An isoleucine on a helix of the target, a DUF721 domain-containing protein from the Parcubacteria group, offers a branched, nonpolar side chain for a binder's loops to gather around. The binder here is a nanobody of 119 residues. Every structure and every statement about binding comes from computation, and nothing has been measured.

Target sequence: MPFEKLDNLMSGSLQRAGAAGKVRAAIVANTTLLVIKERFGSKTDQLIVRRFKDGKVTLVCGTSVLAEDIRLVANELIEEINHHLESDVVKQLVAVT

Starting nanobody: EVQLVESGGGLVQPGGSLRLSCAASGRTFRVIAMGWFRQAPGQEREFVALIFWGNGNTDYSDSAKGRFTISRDNAKNTVYLQMNSLKPEDTGVYFCAAVRRDRGLIIYWGQGTQVTVSS

A model of the two together, with the target as the first chain:
């Protein structure tokens, strides 16, 4: 069966934007974890991405030491994440415990 | 372009199981994730599950956690969704999605396969 792209068949771009937004958030979260785990190694065993919304990635770090380390190099991490994504979609990292 | 072919949909009673498959072909290099979305009549298309090609990580919607399992066969460029403990609320058209990175993110959609959970 030939495959057909469904963009032109769906009503309203809002439905596509919503699903695309969810996919984008999942990709950003996965890329963020990859970049941070590569830099900090085993310190990140309890690191999770809680949310990506409005350019902001919220990270639950497990320890205050990791949260502070992330804040100190946040701009470098943002540049690396956006480079991997080939898109300037992450604007802020928020590290909490 | 990426072509996606879904299969495995059908009619099943509540509590039953189905396994969906989605084979990708075409320009599959730089595909970084594949997954499943579903859409009931009159509803927005909603996320079900996603699996990442690089590290194998998975992500599930709240409604899918514990009941659905996404997996992949790298040799066949195929992703699977094992759906257990199906409920009438799971009824809808299930669309395969592939995400390709090419100066941004491009999402390709399959044709969809109908899943109907009814007594």
């Amino acid at each position: 069966m030939p495959f057909e792209k469904l963009d032109n068949l769906m009503s309203g771009s809002l439905q596509r934007a919503g699903a695309a937004g969810k996919v984008r958030a999942a990709i950003v979260a996965n890329t963020t974890l990859l970049v941070i785990k590569e830099r900090f190694g085993s310190k990140t065993d309890q690191l999770i991405v809680r949310r990506f919304k409005d350019g902001k990635v919220t990270l639950v770090c497990g320890t205050s030491v990791l949260a502070e380390d992330i804040r100190l190099v946040a701009n470098e991490l943002i540049e690396e994440i956006n480079h991997h994504l080939e898109s300037d979609v992450v604007k802020q990292l928020v590290a909490v415990t | 372009e990426v072509q996606l072919v879904e299969s495995g949909g059908g009619l099943v009673q509540p509590g039953g199981s189905l396994r969906l498959s989605c084979a990708a072909s075409g320009r599959t290099f730089r595909v970084i994730a594949m997954g499943w979305f579903r859409q009931a009549p009159g509803q927005e298309r909603e996320f079900v599950a996603l699996i990442f090609w690089g590290n194998g990580n998975t992500d599930y919607s709240d409604s899918a956690k514990g009941r659905f399992t996404i997996s992949r066969d790298n040799a066949k460029n195929t992703v699977y969704l094992q759906m257990n403990s199906l409920k009438p609320e799971d009824t809808g058209v299930y669309f395969c999605a592939a995400v390709r990175r090419d100066r941004g993110l491009i999402i390709y959609w399959g044709q969809g396969t109908q899943v109907t959970v009814s007594s």

Numbering runs sequentially along each chain and follows no antibody scheme. The isoleucine is target Ile27, initially covered by binder Ile32, Phe52, Val99 and Leu105. Nearby, the nanobody's framework rests on target Ala19 and Val23, CDR2 hydrogen-bonds to target Asn30, and arginines in CDR1 and CDR3 pair with target Glu86. Each step mutates the working design, meaning the best nanobody so far, and is compared with it.

The first step, p.Arg30Leu + p.Leu50Ala + p.Phe52Ile + p.Ile107Met, spans all three CDRs and is predicted to impair binding severely. Beforehand, Arg30 forms a salt bridge with target Glu86, Leu50 grazes target Ala26, Phe52 covers target Ala26, Ile27 and Asn30, and Ile107 meets target Val23. Losing a charge and shrinking two nonpolar side chains could all matter, but the variant has no reliable pose and no single mutation can be blamed.

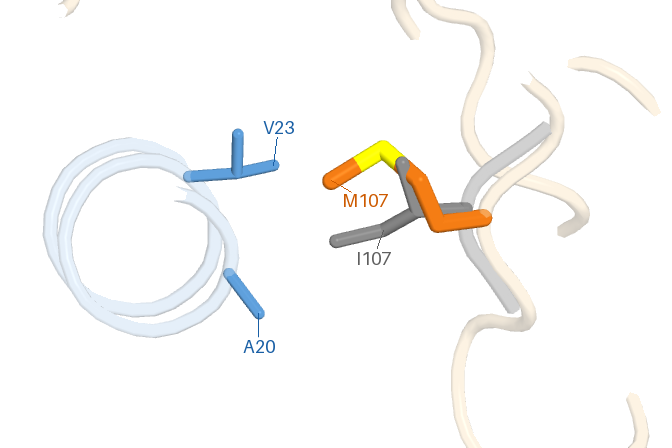
p.Ile107Met laid onto the earlier pose near target Ala20 and Val23, with the old side chain gray, the new one orange and target residues blue. Here and below, any dashes link polar atoms that lie close in one sampled model; the discussion ignores those that don't recur across predictions.

On its own, p.Leu50Arg in CDR2 is expected to hurt. Again the pose is uncertain, so the new contacts are unknown. Leucine sits lightly against target Ala26, and a long, charged side chain plausibly suits that nonpolar spot poorly. The starting nanobody remains the working design.

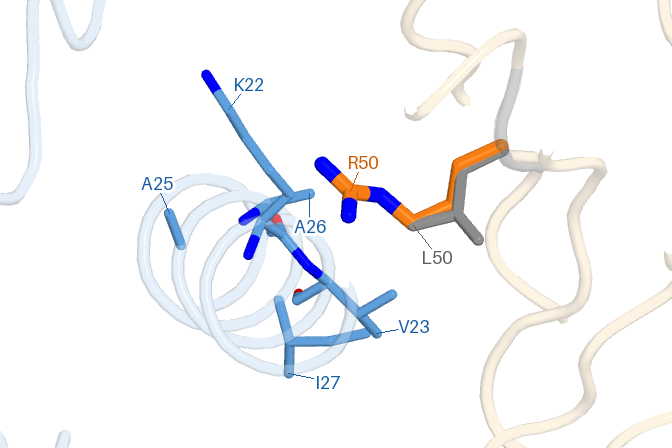
p.Leu50Arg laid onto the earlier pose, beside target Lys22, Val23 and Ala26.

With p.Asn55Val, also in CDR2, the modelled interaction stays about as strong. The asparagine's hydrogen bond to target Asn30 gives way to a faint contact between valine and target Leu34. That bond seems dispensable, perhaps because binder Asn57 also serves Asn30. Like any neutral mutation, this one is set aside.

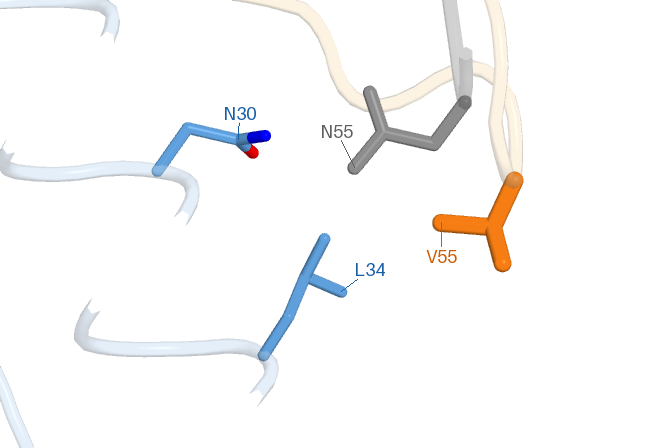
p.Asn55Val with target Asn30 and Leu34.

In CDR3, p.Arg103Lys is expected neither to help nor to hurt. Arg103 hydrogen-bonds to target Glu86 through its backbone, while lysine only brushes target Asp7. Binder Gly104 also loses its bond to Glu86, and binder Asn55 its bond to Asn30, at no evident cost.

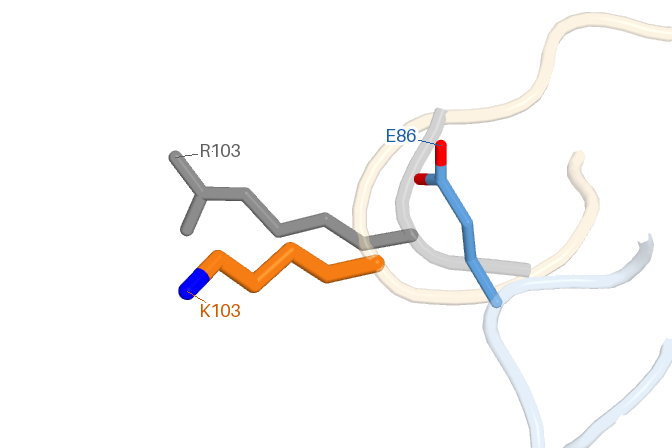
p.Arg103Lys with target Glu86.

Next door, p.Gly104Ala leaves predicted binding essentially unchanged. Glycine's main-chain hydrogen bond with target Glu86 disappears, and alanine lies loosely against target Asp7. The loop apparently tolerates a methyl group here without profiting from it.

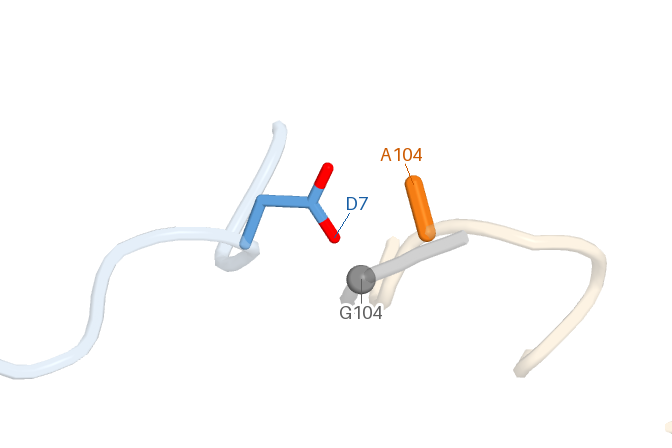
p.Gly104Ala near target Asp7, with the old binder laid onto the new pose.

For p.Arg103Met, the prediction is little change in binding. The backbone bond to target Glu86 is replaced by glancing contacts with target Asp7 and Glu86. Since arginine, lysine and uncharged methionine fare alike, position 103 probably needs no positive charge, despite its acidic neighbours.

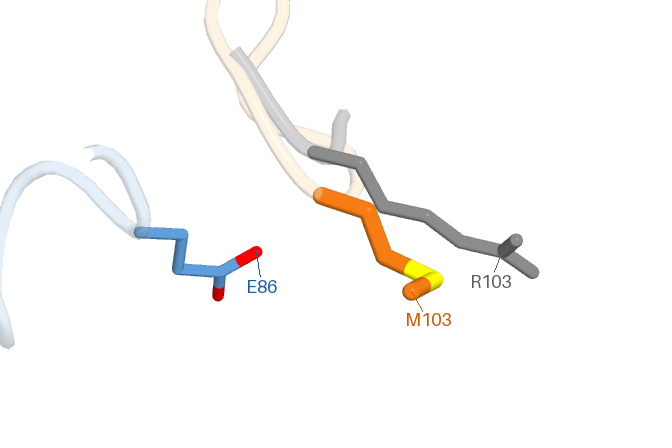
p.Arg103Met with target Glu86.

The CDR3 mutation p.Leu105Tyr is predicted to improve binding. Leucine packs against target Ile27; tyrosine keeps that contact, adds packing on target Leu6 and forms a main-chain hydrogen bond with it. The broad ring may help join the target's helix to its N-terminal strand. This seems to outweigh the losses, which include binder Arg30's salt bridge to Glu86 and binder Ile32's contact with Ile27. Tyr105 enters the working design.

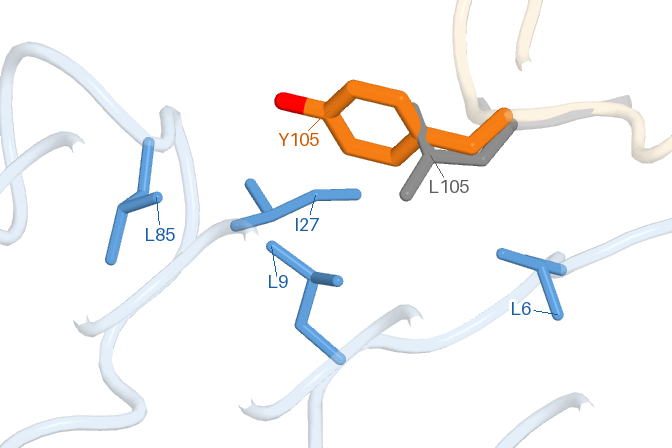
p.Leu105Tyr among target Leu6, Leu9, Ile27 and Leu85, with the old binder laid onto the new pose.

Further along CDR3, p.Ile107Leu makes the modelled interaction stronger. Both isomers bond to the backbone of target Glu4 and pack against target Leu6 and Val23, and leucine actually gives up target Ala20. Elsewhere, binder Asp59 gains a salt bridge with target Lys22. Moving the side chain's branch point may let the nanobody settle differently, though the local contacts do not explain the gain. Leu107 is kept.

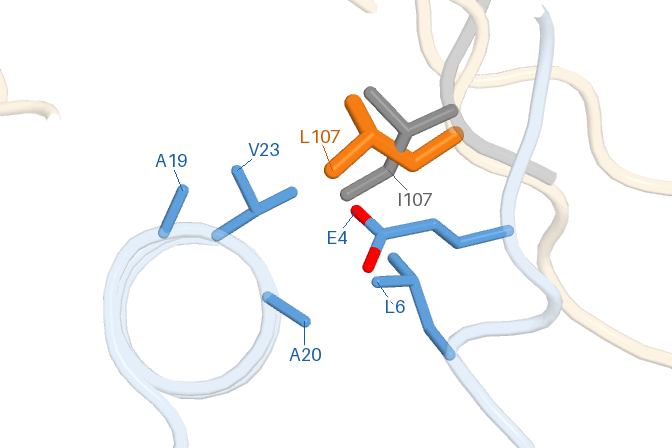
p.Ile107Leu with target Glu4, Leu6, Ala20 and Val23.

In CDR1, p.Ala33Leu is expected to help. Alanine makes no lasting contact, whereas leucine reaches target Val23 and Ile27, one helical turn apart. Binder Ile32 and Val99 regain Ile27 too, while binder Tyr105 trades its backbone bond with target Leu6 for one with Asn8. The likely benefit is filling a gap over a hydrophobic surface, and Leu33 is carried forward.

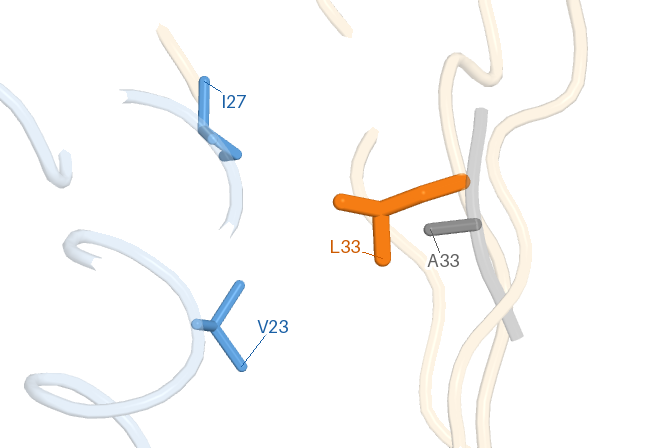
p.Ala33Leu with target Val23 and Ile27.

With p.Ile106Tyr in CDR3, the modelled interaction gets much weaker. Isoleucine lies along target Lys5 and Asp7; tyrosine packs on target Phe3 instead, and the pose shifts. Binder Leu33 and Phe52 lose Ile27, and binder Phe37 loses Val23. The ring may be too bulky beside the target's strand, so Ile106 stays.

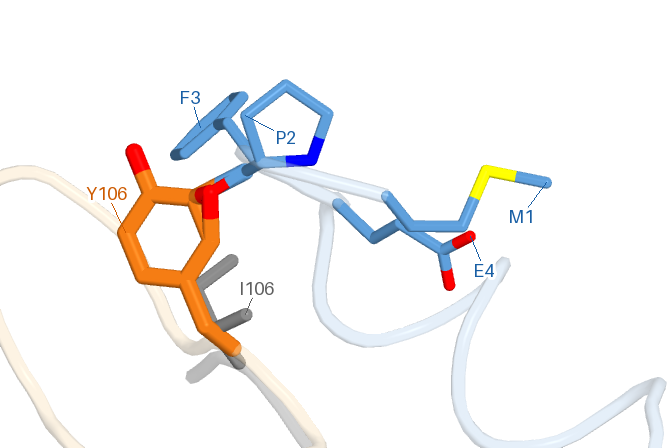
p.Ile106Tyr near target Pro2, Phe3 and Glu4, with the old binder laid onto the new pose.

The CDR2 mutation p.Trp53Thr has no appreciable effect on predicted binding. Neither side chain holds a steady contact with the target, which probably explains why so large a size change is tolerated. Some CDR3 contacts rearrange, but the working design is unchanged.

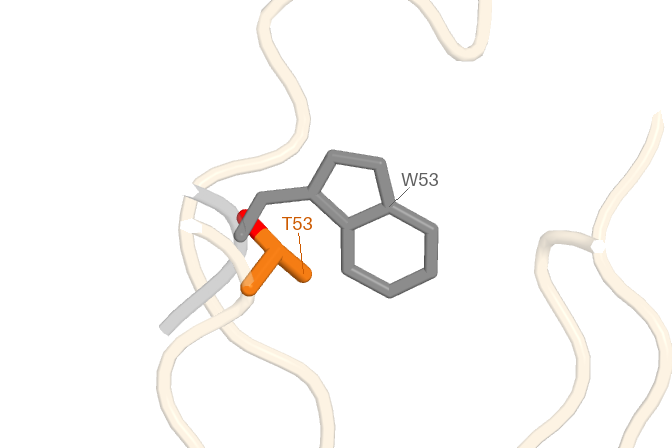
p.Trp53Thr, with no target residue close enough to draw.

Back in CDR3, p.Arg101Leu is expected to hurt badly. Arginine hydrogen-bonds to the backbone of target His84 and forms a salt bridge with target Glu86. Leucine can do neither with its side chain, and in a different pose it merely skims target Asn30 and Leu34. A polar tip here seems to help anchor the nanobody, and the mutation is dropped.

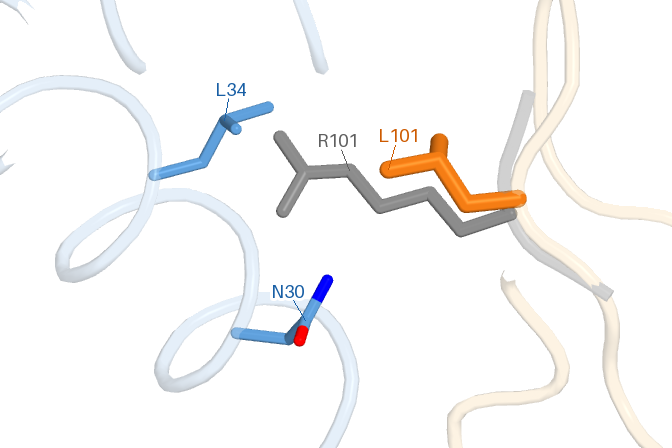
p.Arg101Leu near target Asn30 and Leu34, with the old binder laid onto the new pose.

Predicted binding holds roughly level under p.Phe29Gly in CDR1. Neither residue engages the target steadily, so the ring seems to contribute little to the interface. Binder Ile106 loses its packing on target Asp7 without evident consequence, and Phe29 stays.

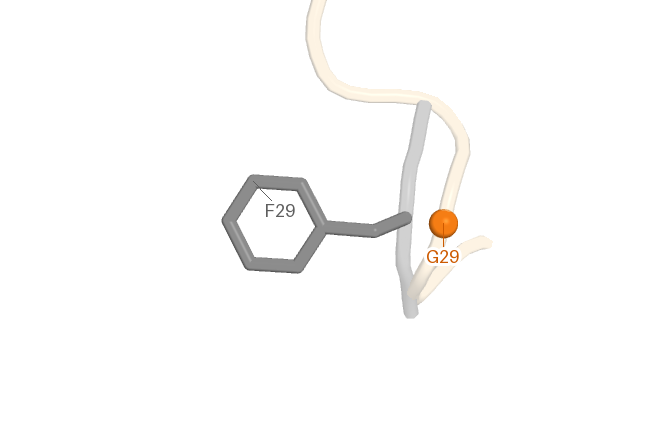
p.Phe29Gly, with no target residue close enough to draw.

The combination p.Asn55Ser + p.Asn57Gly + p.Gly104Thr + p.Tyr108Gln, in CDR2 and CDR3, is predicted to impair binding. Position 55 stays marginal, while Gly57 loses the hydrogen bond to target Asn30. Thr104 gains bonds to the backbone of target Asp7 and Asn8, and Gln108 packs on target Phe3, but binder Tyr105 lets go of target Asn8 and Leu85. New hydrogen bonds need not repay lost contacts. The cause cannot be isolated, and none of these mutations is kept.

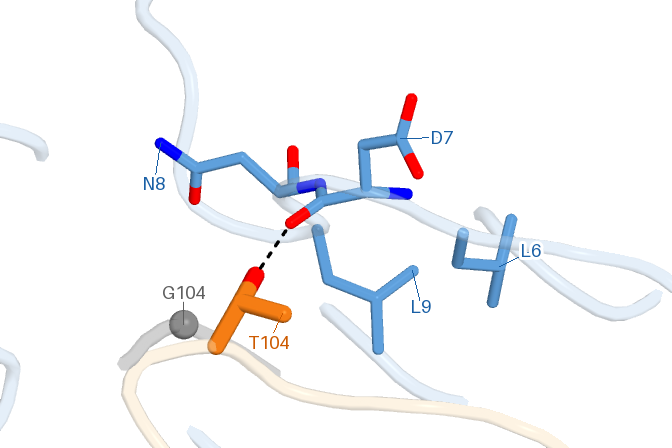
p.Gly104Thr with target Leu6, Asp7, Asn8 and Leu9.

Under the reversion p.Tyr105Leu, the modelled interaction gets weaker. By now the tyrosine packs among target Leu9, Met10, Ile27 and Leu85. Leucine retains much of this but misses Leu85 and loses the backbone bond to target Asn8. The ring's reach is the likely advantage, and Tyr105 remains.

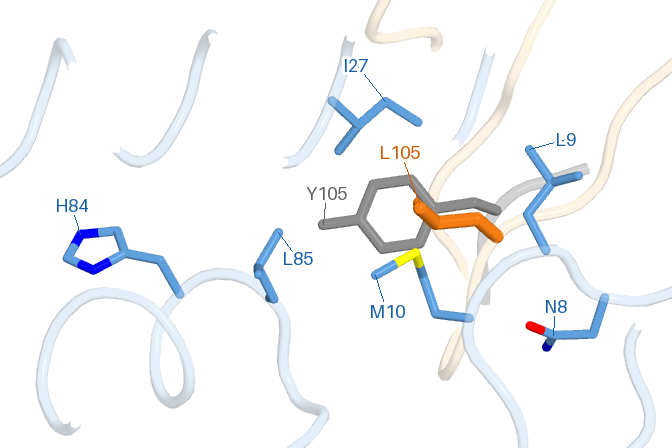
p.Tyr105Leu among target Leu9, Met10, Ile27 and Leu85.

Together, p.Trp53Thr + p.Arg101Lys + p.Asp102Gly + p.Ile106Thr in CDR2 and CDR3 are predicted to improve binding. Thr53 makes no steady contact, and Gly102, like the aspartate before it, only grazes target Glu86. Lys101 keeps the bond to the backbone of target His84 but not the Glu86 salt bridge. Thr106, branched like isoleucine, preserves packing on target Lys5 and Asp7 and adds a hydrogen bond to Asp7.

Removing the negative charge near Glu86 might also contribute, and binder Tyr105 gains a bond to the backbone of target Leu85. This step cannot divide the credit, although p.Trp53Thr was neutral alone. The whole set joins the working design.

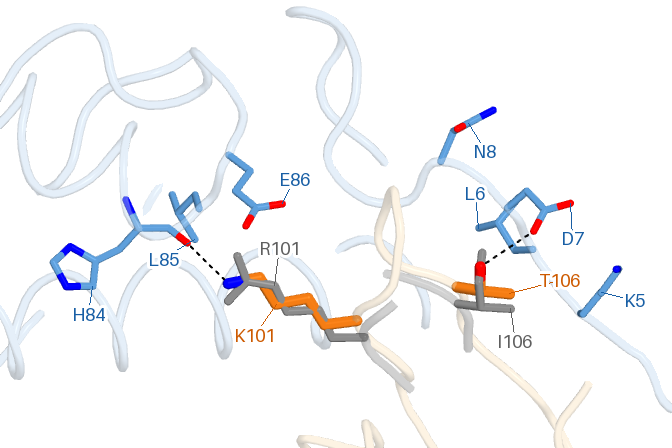
p.Ile106Thr and p.Arg101Lys with target Lys5, Asp7, His84 and Glu86.

Taken alone, p.Phe52Ile in CDR2 is expected to hurt. Phenylalanine spans target Ala26, Ile27 and Asn30, while isoleucine misses Ile27. The pose shifts, binder Asn55 and Asn57 lose their bonds to Asn30, and binder Phe37 leaves Val23. The flat ring appears to seat CDR2 on the helix, so it is retained.

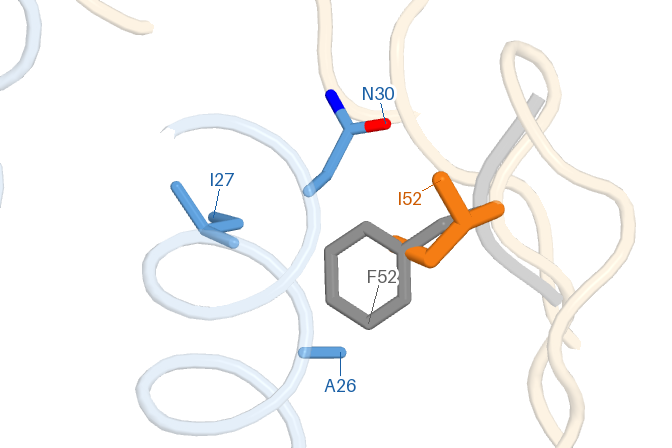
p.Phe52Ile with target Ala26, Ile27 and Asn30, with the old binder laid onto the new pose.

The modelled interaction gets far weaker with p.Asn57Thr + p.Tyr105His + p.Leu107Val + p.Tyr108Glu. In CDR2, Thr57 loses the bond to target Asn30. In CDR3, His105 gives up target Met10 and Ile27, Val107 leaves target Ala20 and Val23, and Glu108 no longer packs on target Lys5. The pose shifts and the backbone pairing slips along the target. Smaller side chains at 105 and 107 may loosen the grip on the helix, but the effects are inseparable and the set is discarded.

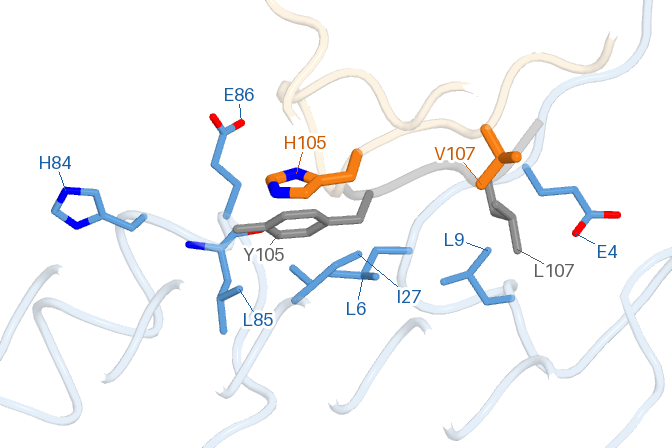
p.Tyr105His and p.Leu107Val with target Glu4, Leu6, Leu9, Ile27 and Leu85.

The reversion p.Lys101Arg is predicted to impair binding. Both residues bond to the backbone of target His84, and arginine even restores packing and a salt bridge with target Glu86. The contacts therefore do not explain the loss. Lysine is favored in this background and stays, a reminder that an extra salt bridge guarantees nothing.

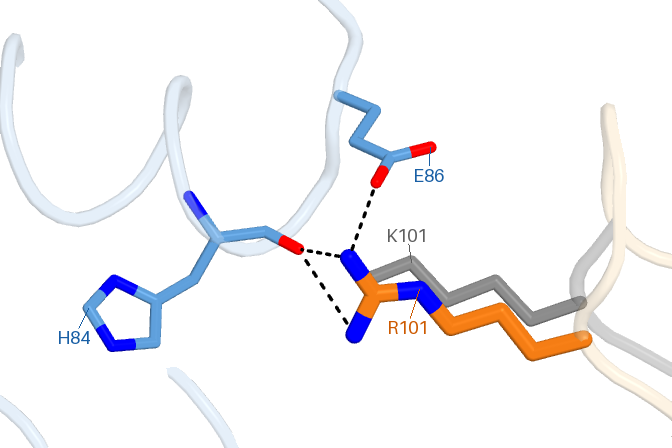
p.Lys101Arg with target His84 and Glu86.

The best design overall carries p.Ala33Leu + p.Trp53Thr + p.Arg101Lys + p.Asp102Gly + p.Tyr105's ring in place of leucine + p.Ile106Thr + p.Ile107Leu. It is predicted to bind far better than the starting nanobody, and its interface is modelled with confidence.

Final nanobody: EVQLVESGGGLVQPGGSLRLSCAASGRTFRVILMGWFRQAPGQEREFVALIFTGNGNTDYSDSAKGRFTISRDNAKNTVYLQMNSLKPEDTGVYFCAAVRKGRGYTLYWGQGTQVTVSS

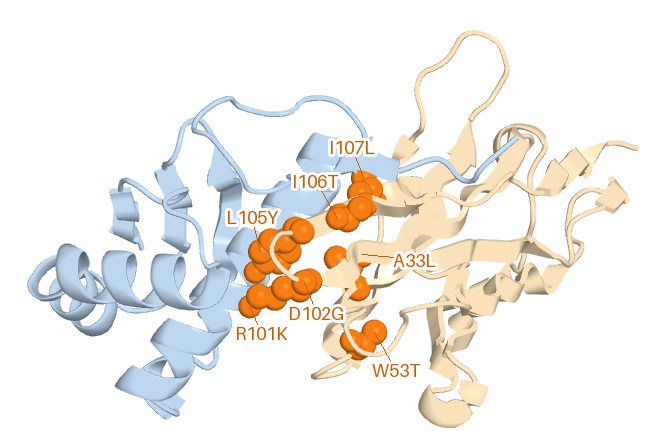
The final complex, with the target pale blue, the binder pale orange and side chains that differ from the start as orange spheres.

The predictions favor a binder that covers the target's helical face, especially Val23 and Ile27, with well-fitted nonpolar side chains: leucine at binder positions 33 and 107, phenylalanine at 52, and a tyrosine at 105 that also reaches target Met10 and Leu85. They favor CDR3 pairing its backbone with the target's N-terminal segment, with a compact residue such as threonine at 106. At 101 they prefer a long hydrogen-bond donor aimed at the backbone of target His84, lysine over arginine. Binder Asn57 and Asp59 supply polar partners for target Asn30 and Lys22, though neither is tested alone.

Binder positions 29, 53, 55, 103 and 104 tolerate the single mutations tried. The predictions argue against leucine at 101, a bulky ring at 106, replacing the rings at 52 or 105 with smaller aliphatic groups and, less certainly, arginine at 50.